# Nanobody variants against LYR motif-containing protein 2

The nanobody covers a largely helical surface of LYR motif-containing protein 2 from Endopterygota, where aliphatic and aromatic side chains lie among polar and charged ones. All structures and outcomes described here are computed from predicted models of the interface, and none is measured.

Target sequence: MSGKLPRSAMSLKQFMVHQEVLKLYRNIMRTIRQVPDEMDRRYLRDWARNDFRSNRDIKDEFAIKSLIIHGENSLAELRRNLNRTKGS

Starting binder sequence: EVQLVESGGGVVQPGGSLRLSCAASGFLFSLSSMSWVRQAPGKGPEWVSRITAFLGKTYYADSVKGRFTISRDNSKNTLYLQMNSLRPEDTALYYCARWDPSRGSYDSSSQGTLVTVSS

Co-folded model of the target and the binder:
């Protein structure tokens, strides 16, 4: 019965993955500030906040890493849309 | 202007499959939270599925889990619902909708495409 991890303690893996999620979230929010249209900024902030809040309780490292990959692709898409908006 | 136009409905036998499409324009589709909703005759709207904005997480109503798959193609600004193992109770008007999490409601929706499952 000694194989159970304490439920109250965050594992090193969970901590490191959490830091990756926070970094991604900060990058997305910083990039959203560059969006010129105020209504677009509001929707993007609200969608991002809702998405990250809805997934904060996931503990499976593989599932979270898959979501991080999707989020990185979304950040790239946001940057692409910013270039189009700036008259590129 | 936000526009959502769905297609792919029709009549299908029980056990059959259909793929619904929803073409989007007028907003940042690739970075939005989108849902499929259905309304059977004489009943209120029933949420079917959602795909989230930035992380792309998918969610399903218990009644369709394992049978339906939501996806999107951001290069075509198109949302999809793959419906497999269709049953008579899946008969409904299906529409796509944009989710506004700050209001906890949909702020735009399509007109709907009818799916009829009957022998």
């Amino acid at each position: 019965m000694s194989g159970k991890l304490p439920r109250s303690a965050m594992s090193l893996k969970q901590f490191m993955v959490h830091q990756e999620v926070l970094k991604l979230y900060r990058n997305i929010m910083r990039t959203i500030r560059q969006v010129p249209d105020e209504m677009d900024r509001r929707y993007l902030r609200d969608w991002a906040r809702n998405d990250f809040r809805s997934n904060r309780d996931i503990k499976d490292e593989f599932a979270i890493k898959s979501l991080i990959i999707h989020g990185e692709n979304s950040l790239a898409e946001l940057r692409r849309n910013l270039n189009r908006t700036k008259g590129s | 202007e936000v526009q959502l136009v769905e297609s792919g409905g029709g009549v299908v036998q029980p056990g059959g499959s259909l793929r619904l499409s929803c073409a989007a324009s007028g907003f940042l589709f690739s970075l939005s939270s989108m849902s499929w909703v259905r309304q059977a005759p004489g009943k209120g709207p029933e949420w079917v599925s959602r795909i989230t904005a930035f992380l792309g997480k998918t969610y399903y109503a218990d009644s369709v889990k394992g049978r339906f798959t939501i996806s999107r193609d951001n290069s075509k600004n198109t949302l999809y619902l793959q419906m497999n193992s269709l049953r008579p109770e899946d008969t409904a008007l299906y529409y796509c909708a944009r989710w506004d999490p700050s209001r906890g409601s949909y702020d735009s929706s399509s007109q709907g495409t009818l799916v009829t499952v009957s022998s």

Residues are numbered sequentially along each chain, without an antibody numbering scheme. Every mutation is in the binder, and each variant is compared with the template, the best design up to that point.

## Leucine in place of Phe54

Phe54 rests against target Ile28, Leu44, Trp47, Ala48 and Ser74, and its backbone hydrogen-bonds to target Asp51 and Ser74. In the leucine variant, the binder's predicted hold on the target is far weaker. No reliable pose emerges. Leucine is also hydrophobic, but probably fills this pocket less fully than an aromatic ring.

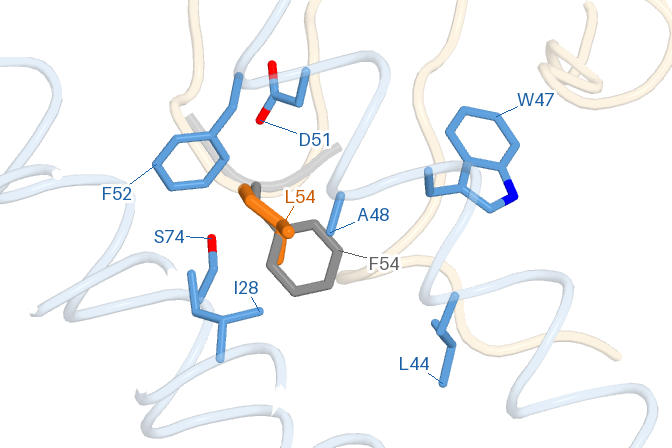
Leucine (orange) in place of Phe54 (gray), with target residues including Ile28, Leu44 and Trp47 in blue. Each close-up shows one of several predicted models, with close polar atoms joined by dashes; the text counts only contacts that most of the models share.

## Leucine in place of Ser32

Ser32 lies against target Trp47. Judged against the template, leucine here confers greatly diminished predicted binding. The binder cannot be placed with confidence, perhaps because there is little room beside the target's indole ring.

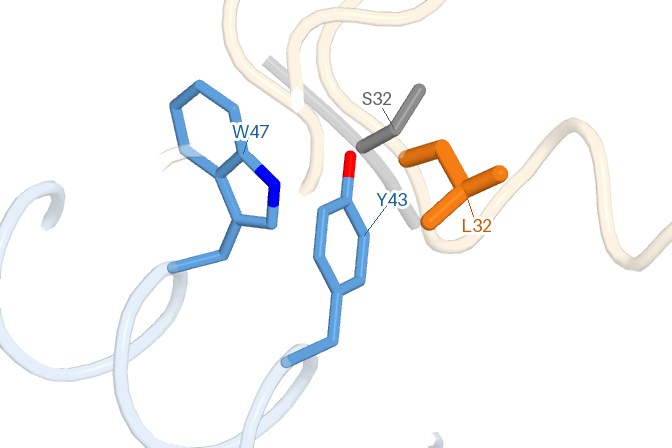
Leucine in place of Ser32, with target Tyr43 and Trp47.

## Aspartate in place of Ser32

This mutation gives the same neighbour of target Trp47 a negative charge. Should it be made, recognition of the target is expected to deteriorate sharply. The pose is uncertain, but a carboxylate is larger than a hydroxyl and probably costlier to bury.

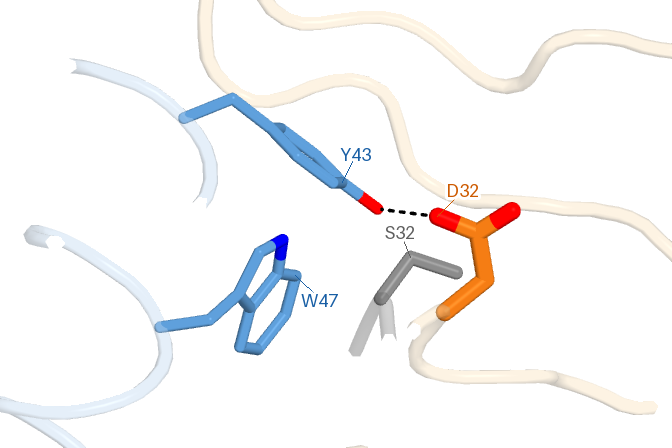
Aspartate in place of Ser32, with target Tyr43 and Trp47.

## Tryptophan in place of Ser32

Here an aromatic residue replaces the serine touching target Trp47. Compared with the template, it is predicted to reduce affinity severely. No dependable complex results, which again suggests crowding.

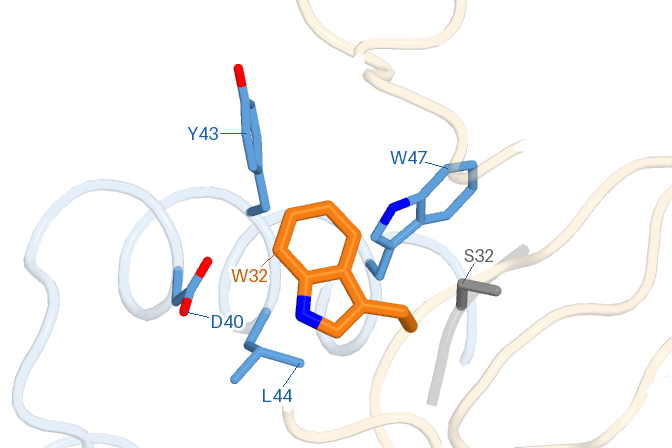
Tryptophan in place of Ser32, with target Asp40, Tyr43, Leu44 and Trp47.

## Tryptophan in place of Phe54

Phe54 occupies the pocket lined by target Ile28, Leu44, Trp47 and Ala48. The computed verdict on tryptophan is improved binding, and this variant becomes the template.

The indole keeps the earlier contacts, reaches target Ile32 and Leu78, and hydrogen-bonds to the backbone of target Leu44. Fuller packing and a satisfied ring NH probably explain the gain. Elsewhere, binder Ser33 meets target Trp47 and binder Ser102 bonds to target Asp46, while binder Leu28 leaves target Leu44.

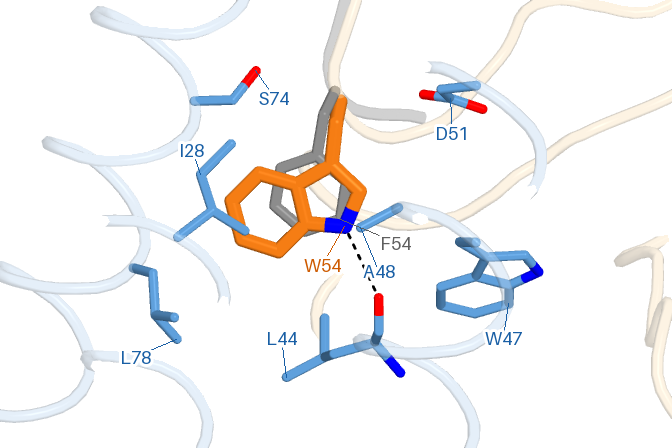
Tryptophan in place of Phe54, with target Ile28, Leu44, Trp47 and Leu78.

## Threonine, arginine, glutamine and glycine in place of Leu28, Ser33, Trp54 and Pro101

In the template, Leu28 touches target Asn81, Ser33 touches target Trp47, Trp54 fills the pocket, and Pro101 meets target Asp46, Trp47 and Asn50. Under these four mutations, the modelled interface becomes much weaker. No trustworthy pose remains. Losing the indole is a plausible cause, although the effects cannot be separated.

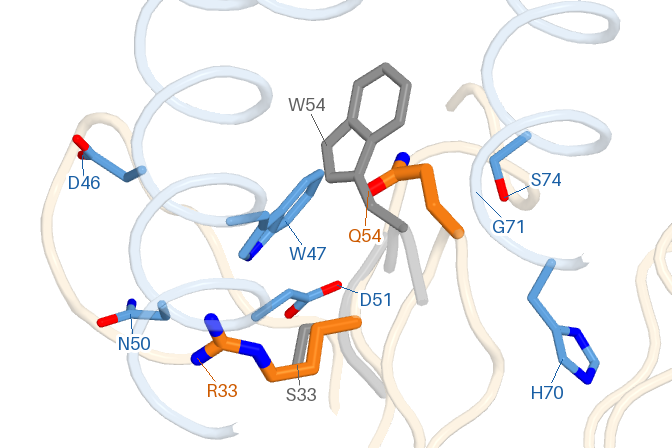
Glutamine in place of Trp54 and arginine in place of Ser33, laid onto the template's pose, with target Trp47, Asp51 and Ser74.

## Histidine, tyrosine, glutamate and methionine in place of Ala53, Trp54, Leu55 and Asp107

Flanking Trp54 in its pocket, Ala53 touches target Trp47 and Leu55 touches target Asp51, Phe52, Asn55 and Leu67. Binder Asp107 hydrogen-bonds to target Tyr43. In this variant, the predicted hold on the target is far weaker. The binder's placement is unresolved. Glutamate may suit the partly hydrophobic, partly acidic patch poorly, but any of the four mutations could contribute.

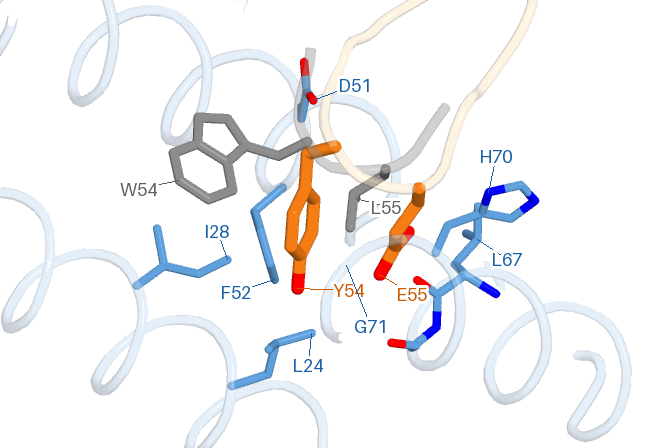
Tyrosine in place of Trp54 and glutamate in place of Leu55, laid onto the template's pose, with target Ile28, Asp51, Phe52 and Leu67.

## Aspartate in place of Ser33

Ser33 sits against target Trp47. Judged against the template, aspartate confers improved predicted binding, and it is carried forward. It touches the same residue, while binder Ala53 loses a backbone hydrogen bond to target Asp51. These contacts do not explain the gain.

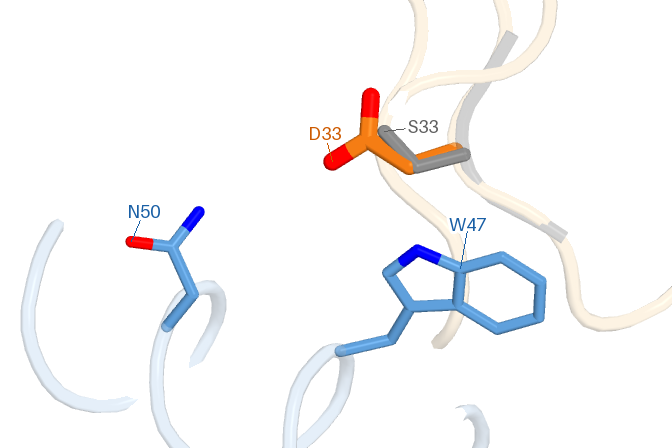
Aspartate in place of Ser33, with target Trp47 and Asn50.

## Isoleucine in place of Ser32

Ser32 still contacts target Trp47 in the new template. Should isoleucine replace it, recognition is expected to deteriorate greatly. No reliable pose is found, consistent with a position too tight for larger side chains.

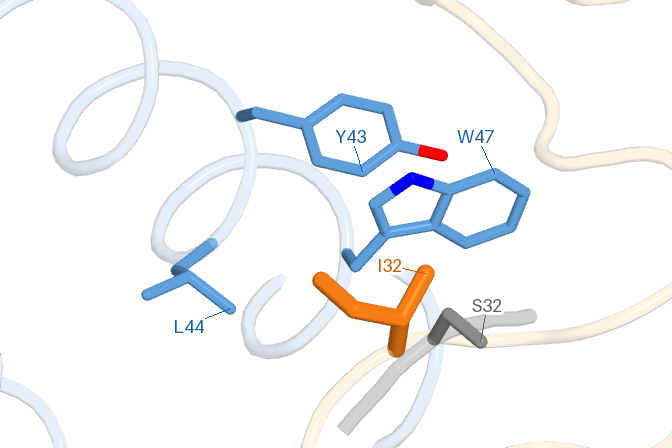
Isoleucine in place of Ser32, with target Tyr43, Leu44 and Trp47.

## Asparagine in place of Thr52

Thr52 touches and hydrogen-bonds to target Asp51. Asparagine, compared with the template, is predicted to reduce affinity markedly.

The amide bonds to both target Asp51 and Asn55, but binder Lys57 loses its own bond to the latter. Binder Asp33 also comes close to target Asp51. The new bond may therefore only displace an existing one, while two negative charges repel.

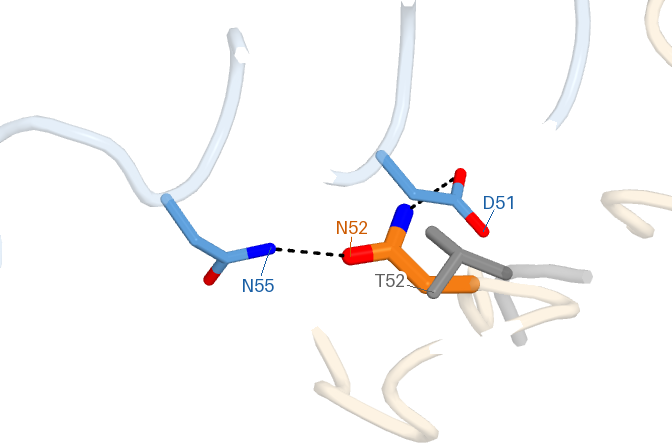
Asparagine in place of Thr52, with target Asp51 and Asn55.

## Glycine, phenylalanine, phenylalanine and valine in place of Asp33, Trp54, Leu55 and Pro101

Asp33 and Pro101 both touch target Trp47, Trp54 fills the pocket, and Leu55 covers the patch around target Phe52 and Leu67. The computed verdict on this combination is improved binding, and all four mutations enter the template.

Gly33 makes a backbone hydrogen bond to target Tyr43, Phe55 adds a contact with target Gly71, and Val101 keeps the proline's partners. Phe54 lacks the indole's hydrogen bond and reach. Binder Ser32 shifts from target Trp47 to Tyr43, and binder Thr52 from target Asp51 to Trp47. The loops appear to settle differently, and no single mutation can be credited.

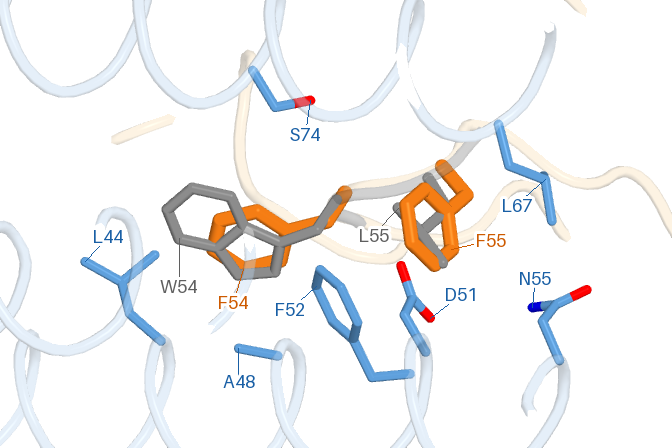
Phenylalanine in place of both Trp54 and Leu55, with target Leu44, Asp51, Phe52 and Leu67.

## Glutamine, tyrosine, glutamine and aspartate in place of Leu28, Phe54, Asp100 and Arg103

Leu28 touches target Asn81 and Phe54 occupies the pocket. Asp100 forms a salt bridge with target Arg42, which also lies near binder Arg103. Under these mutations, the modelled interface becomes far weaker.

Gln28 hydrogen-bonds to target Asn81 and Tyr54 to the backbone of target Leu44. However, the salt bridge disappears, and binder Ser102 loses its bonds to target Arg42 and Asp46. Those losses or the burial of a hydroxyl could be responsible.

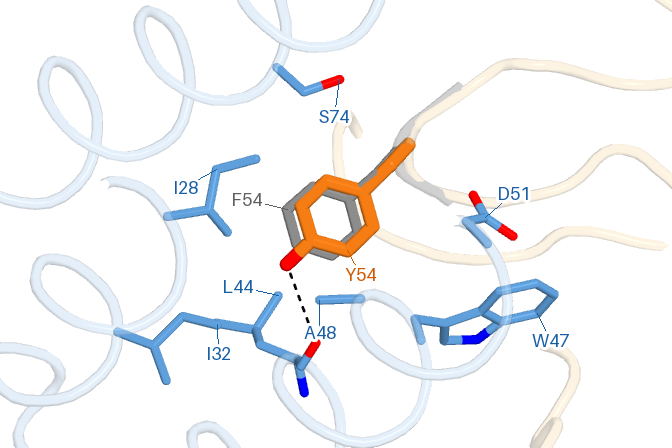
Tyrosine in place of Phe54, with target Ile28, Leu44 and Trp47.

## Arginine in place of Ala53

Ala53 rests on target Trp47. In the arginine variant, the binder's predicted hold is much weaker. No convincing pose emerges, and a long, charged side chain probably cannot fit where the methyl group sits.

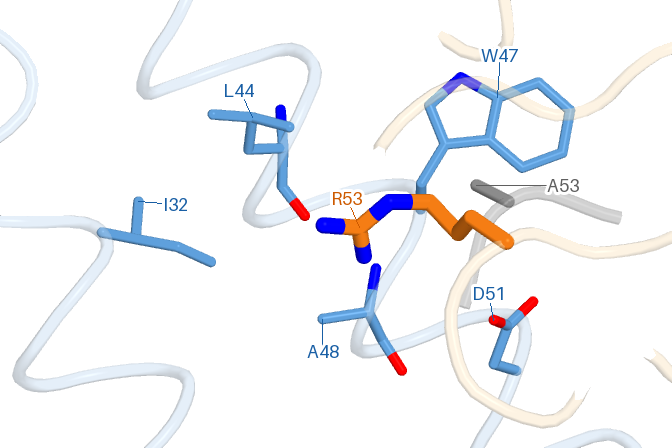
Arginine in place of Ala53, with target Leu44, Trp47 and Asp51.

## Tryptophan in place of Phe54, beside Phe55

Phe54 now contacts target Ile28, Leu44, Trp47, Ala48, Asp51 and Ser74. Judged against the template, tryptophan confers improved predicted binding, and it is retained.

The indole again reaches target Ile32 and bonds to the backbone of target Leu44. These gains apparently outweigh the loss of the links from binder Asp100 and Ser102 to target Arg42. The result also suggests that the earlier combination improved despite its Phe54.

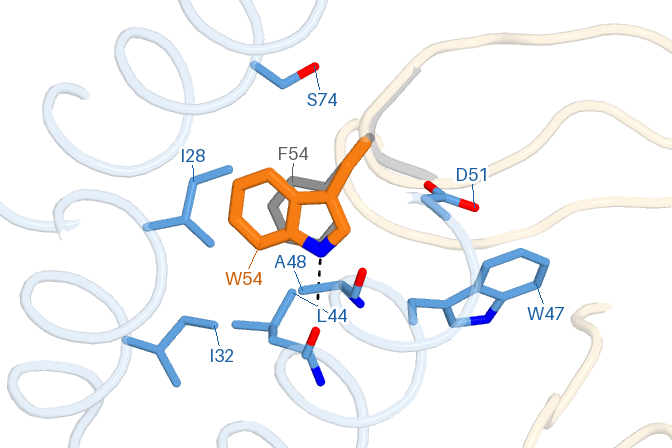
Tryptophan in place of Phe54, with target Ile28, Ile32, Leu44 and Trp47.

## Leucine in place of Lys57

Lys57 hydrogen-bonds to target Asn55 and leans on target Leu67. Should leucine replace it, recognition is expected to continue essentially unaltered, and the template keeps lysine. Leucine preserves the packing without the hydrogen bond, which suggests that this bond contributes little by itself.

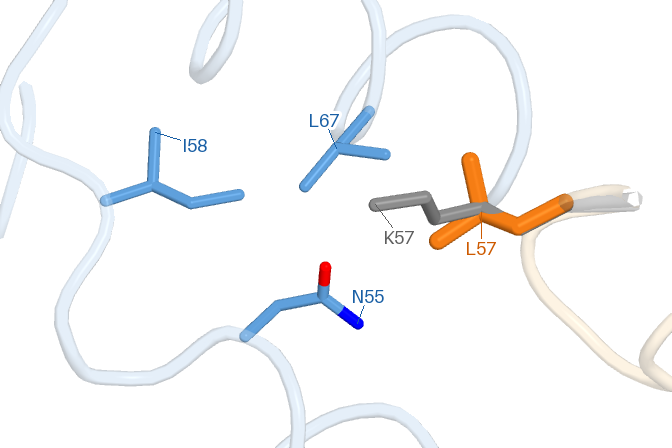
Leucine in place of Lys57, with target Asn55, Ile58 and Leu67.

## Valine in place of Trp54

Trp54 extends through the pocket to target Ile28 and Ile32. Valine, compared with the template, is predicted to reduce affinity greatly. The backbone bonds to target Asp51 and Ser74 survive, but packing shrinks to target Ala48 and Asp51. The short side chain probably leaves most of the pocket empty.

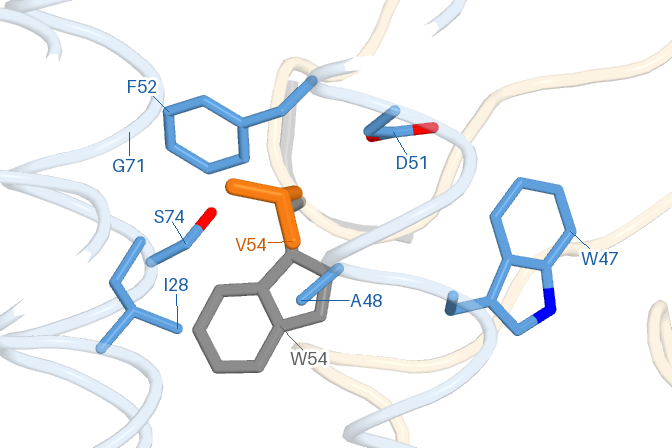
Valine in place of Trp54, with target Ile28, Trp47, Ala48 and Asp51.

## Valine in place of Arg98

Arg98 lies against target Tyr43. The computed verdict on valine is sharply reduced binding. The pose is too uncertain to interpret, though valine may be too short to reach the ring or to support the binder loop that follows.

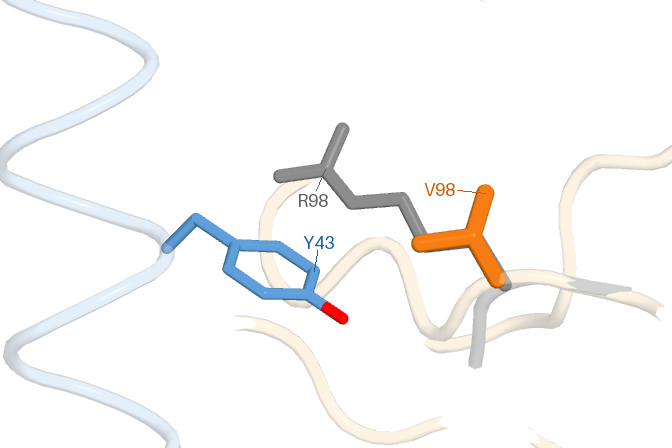
Valine in place of Arg98, laid onto the template's pose, with target Tyr43.

## Glycine, tyrosine, leucine and phenylalanine in place of Leu31, Gly33, Phe55 and Val101

Leu31 contacts target Leu44, Ser74 and Leu78, and Gly33 bonds to target Tyr43. Phe55 covers the patch around target Phe52, while Val101 meets target Asp46, Trp47 and Asn50. Under these mutations, the modelled interface becomes much weaker.

Gly31 only grazes the target, Tyr33 trades the backbone bond for contact with target Trp47, and Leu55 no longer reaches target Gly71. Phe101 keeps the same partners. Lost hydrophobic packing at position 31 is a plausible contributor, but is not isolated.

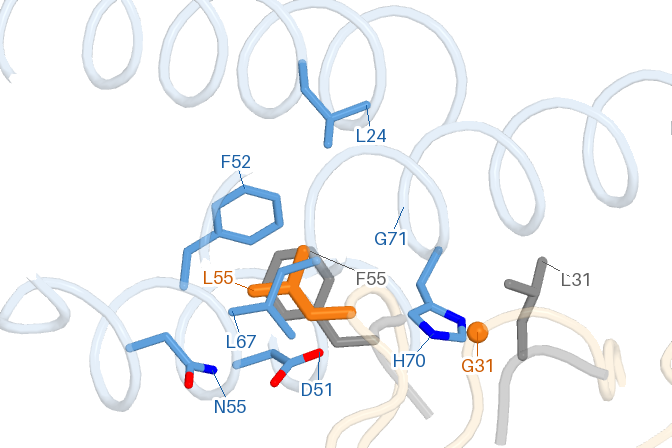
Leucine in place of Phe55 and glycine in place of Leu31, with target Asp51, Phe52, Leu67 and Gly71.

## Alanine in place of Ser30

Ser30 makes only glancing contact with target Glu77. In the alanine variant, the predicted hold is about the same, and the template keeps serine. Alanine rests against that glutamate, so the hydroxyl seems dispensable here.

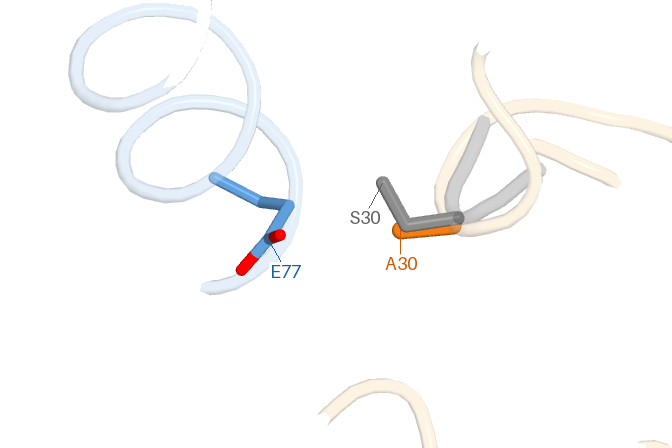
Alanine in place of Ser30, with target Glu77.

## Glycine, tryptophan, phenylalanine and valine in place of Ser33, Phe54, Leu55 and Pro101

The best design overall differs from the start by these four mutations. It is predicted to bind far better, and its interface is modelled with confidence.

Final binder sequence: EVQLVESGGGVVQPGGSLRLSCAASGFLFSLSGMSWVRQAPGKGPEWVSRITAWFGKTYYADSVKGRFTISRDNSKNTLYLQMNSLRPEDTALYYCARWDVSRGSYDSSSQGTLVTVSS

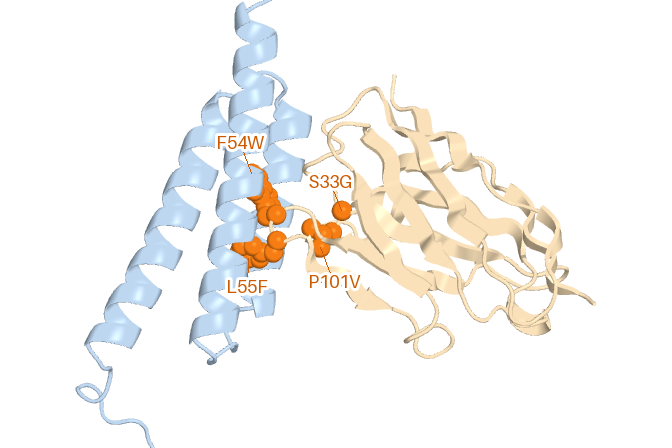
The whole final complex, with the target pale blue, the binder pale orange and the side chains that differ from the start as orange spheres.

## What the target asks of a binder

The predictions most clearly favor tryptophan at binder position 54, filling the pocket formed by target Ile28, Ile32, Leu44, Trp47 and Ala48 and donating a hydrogen bond to the target backbone. It outranks phenylalanine in two backgrounds, while leucine and valine fare very poorly.

Around this anchor, the favored design places hydrophobic side chains: Leu31 on target Leu44 and Leu78, Phe55 on target Phe52 and Leu67, and Val101 on target Trp47. Its Gly33 bonds to target Tyr43 through the backbone. Support for these four residues comes only from combined mutations.

Near target Tyr43 and Trp47, the predictions favor keeping the binder's small Ser32 and Ala53, together with Thr52 and the long Arg98. Binder positions 30 and 57 tolerate alanine and leucine, respectively. The changes to avoid are an aliphatic residue at 54, added bulk or charge at 32 or 53, asparagine at 52 and valine at 98.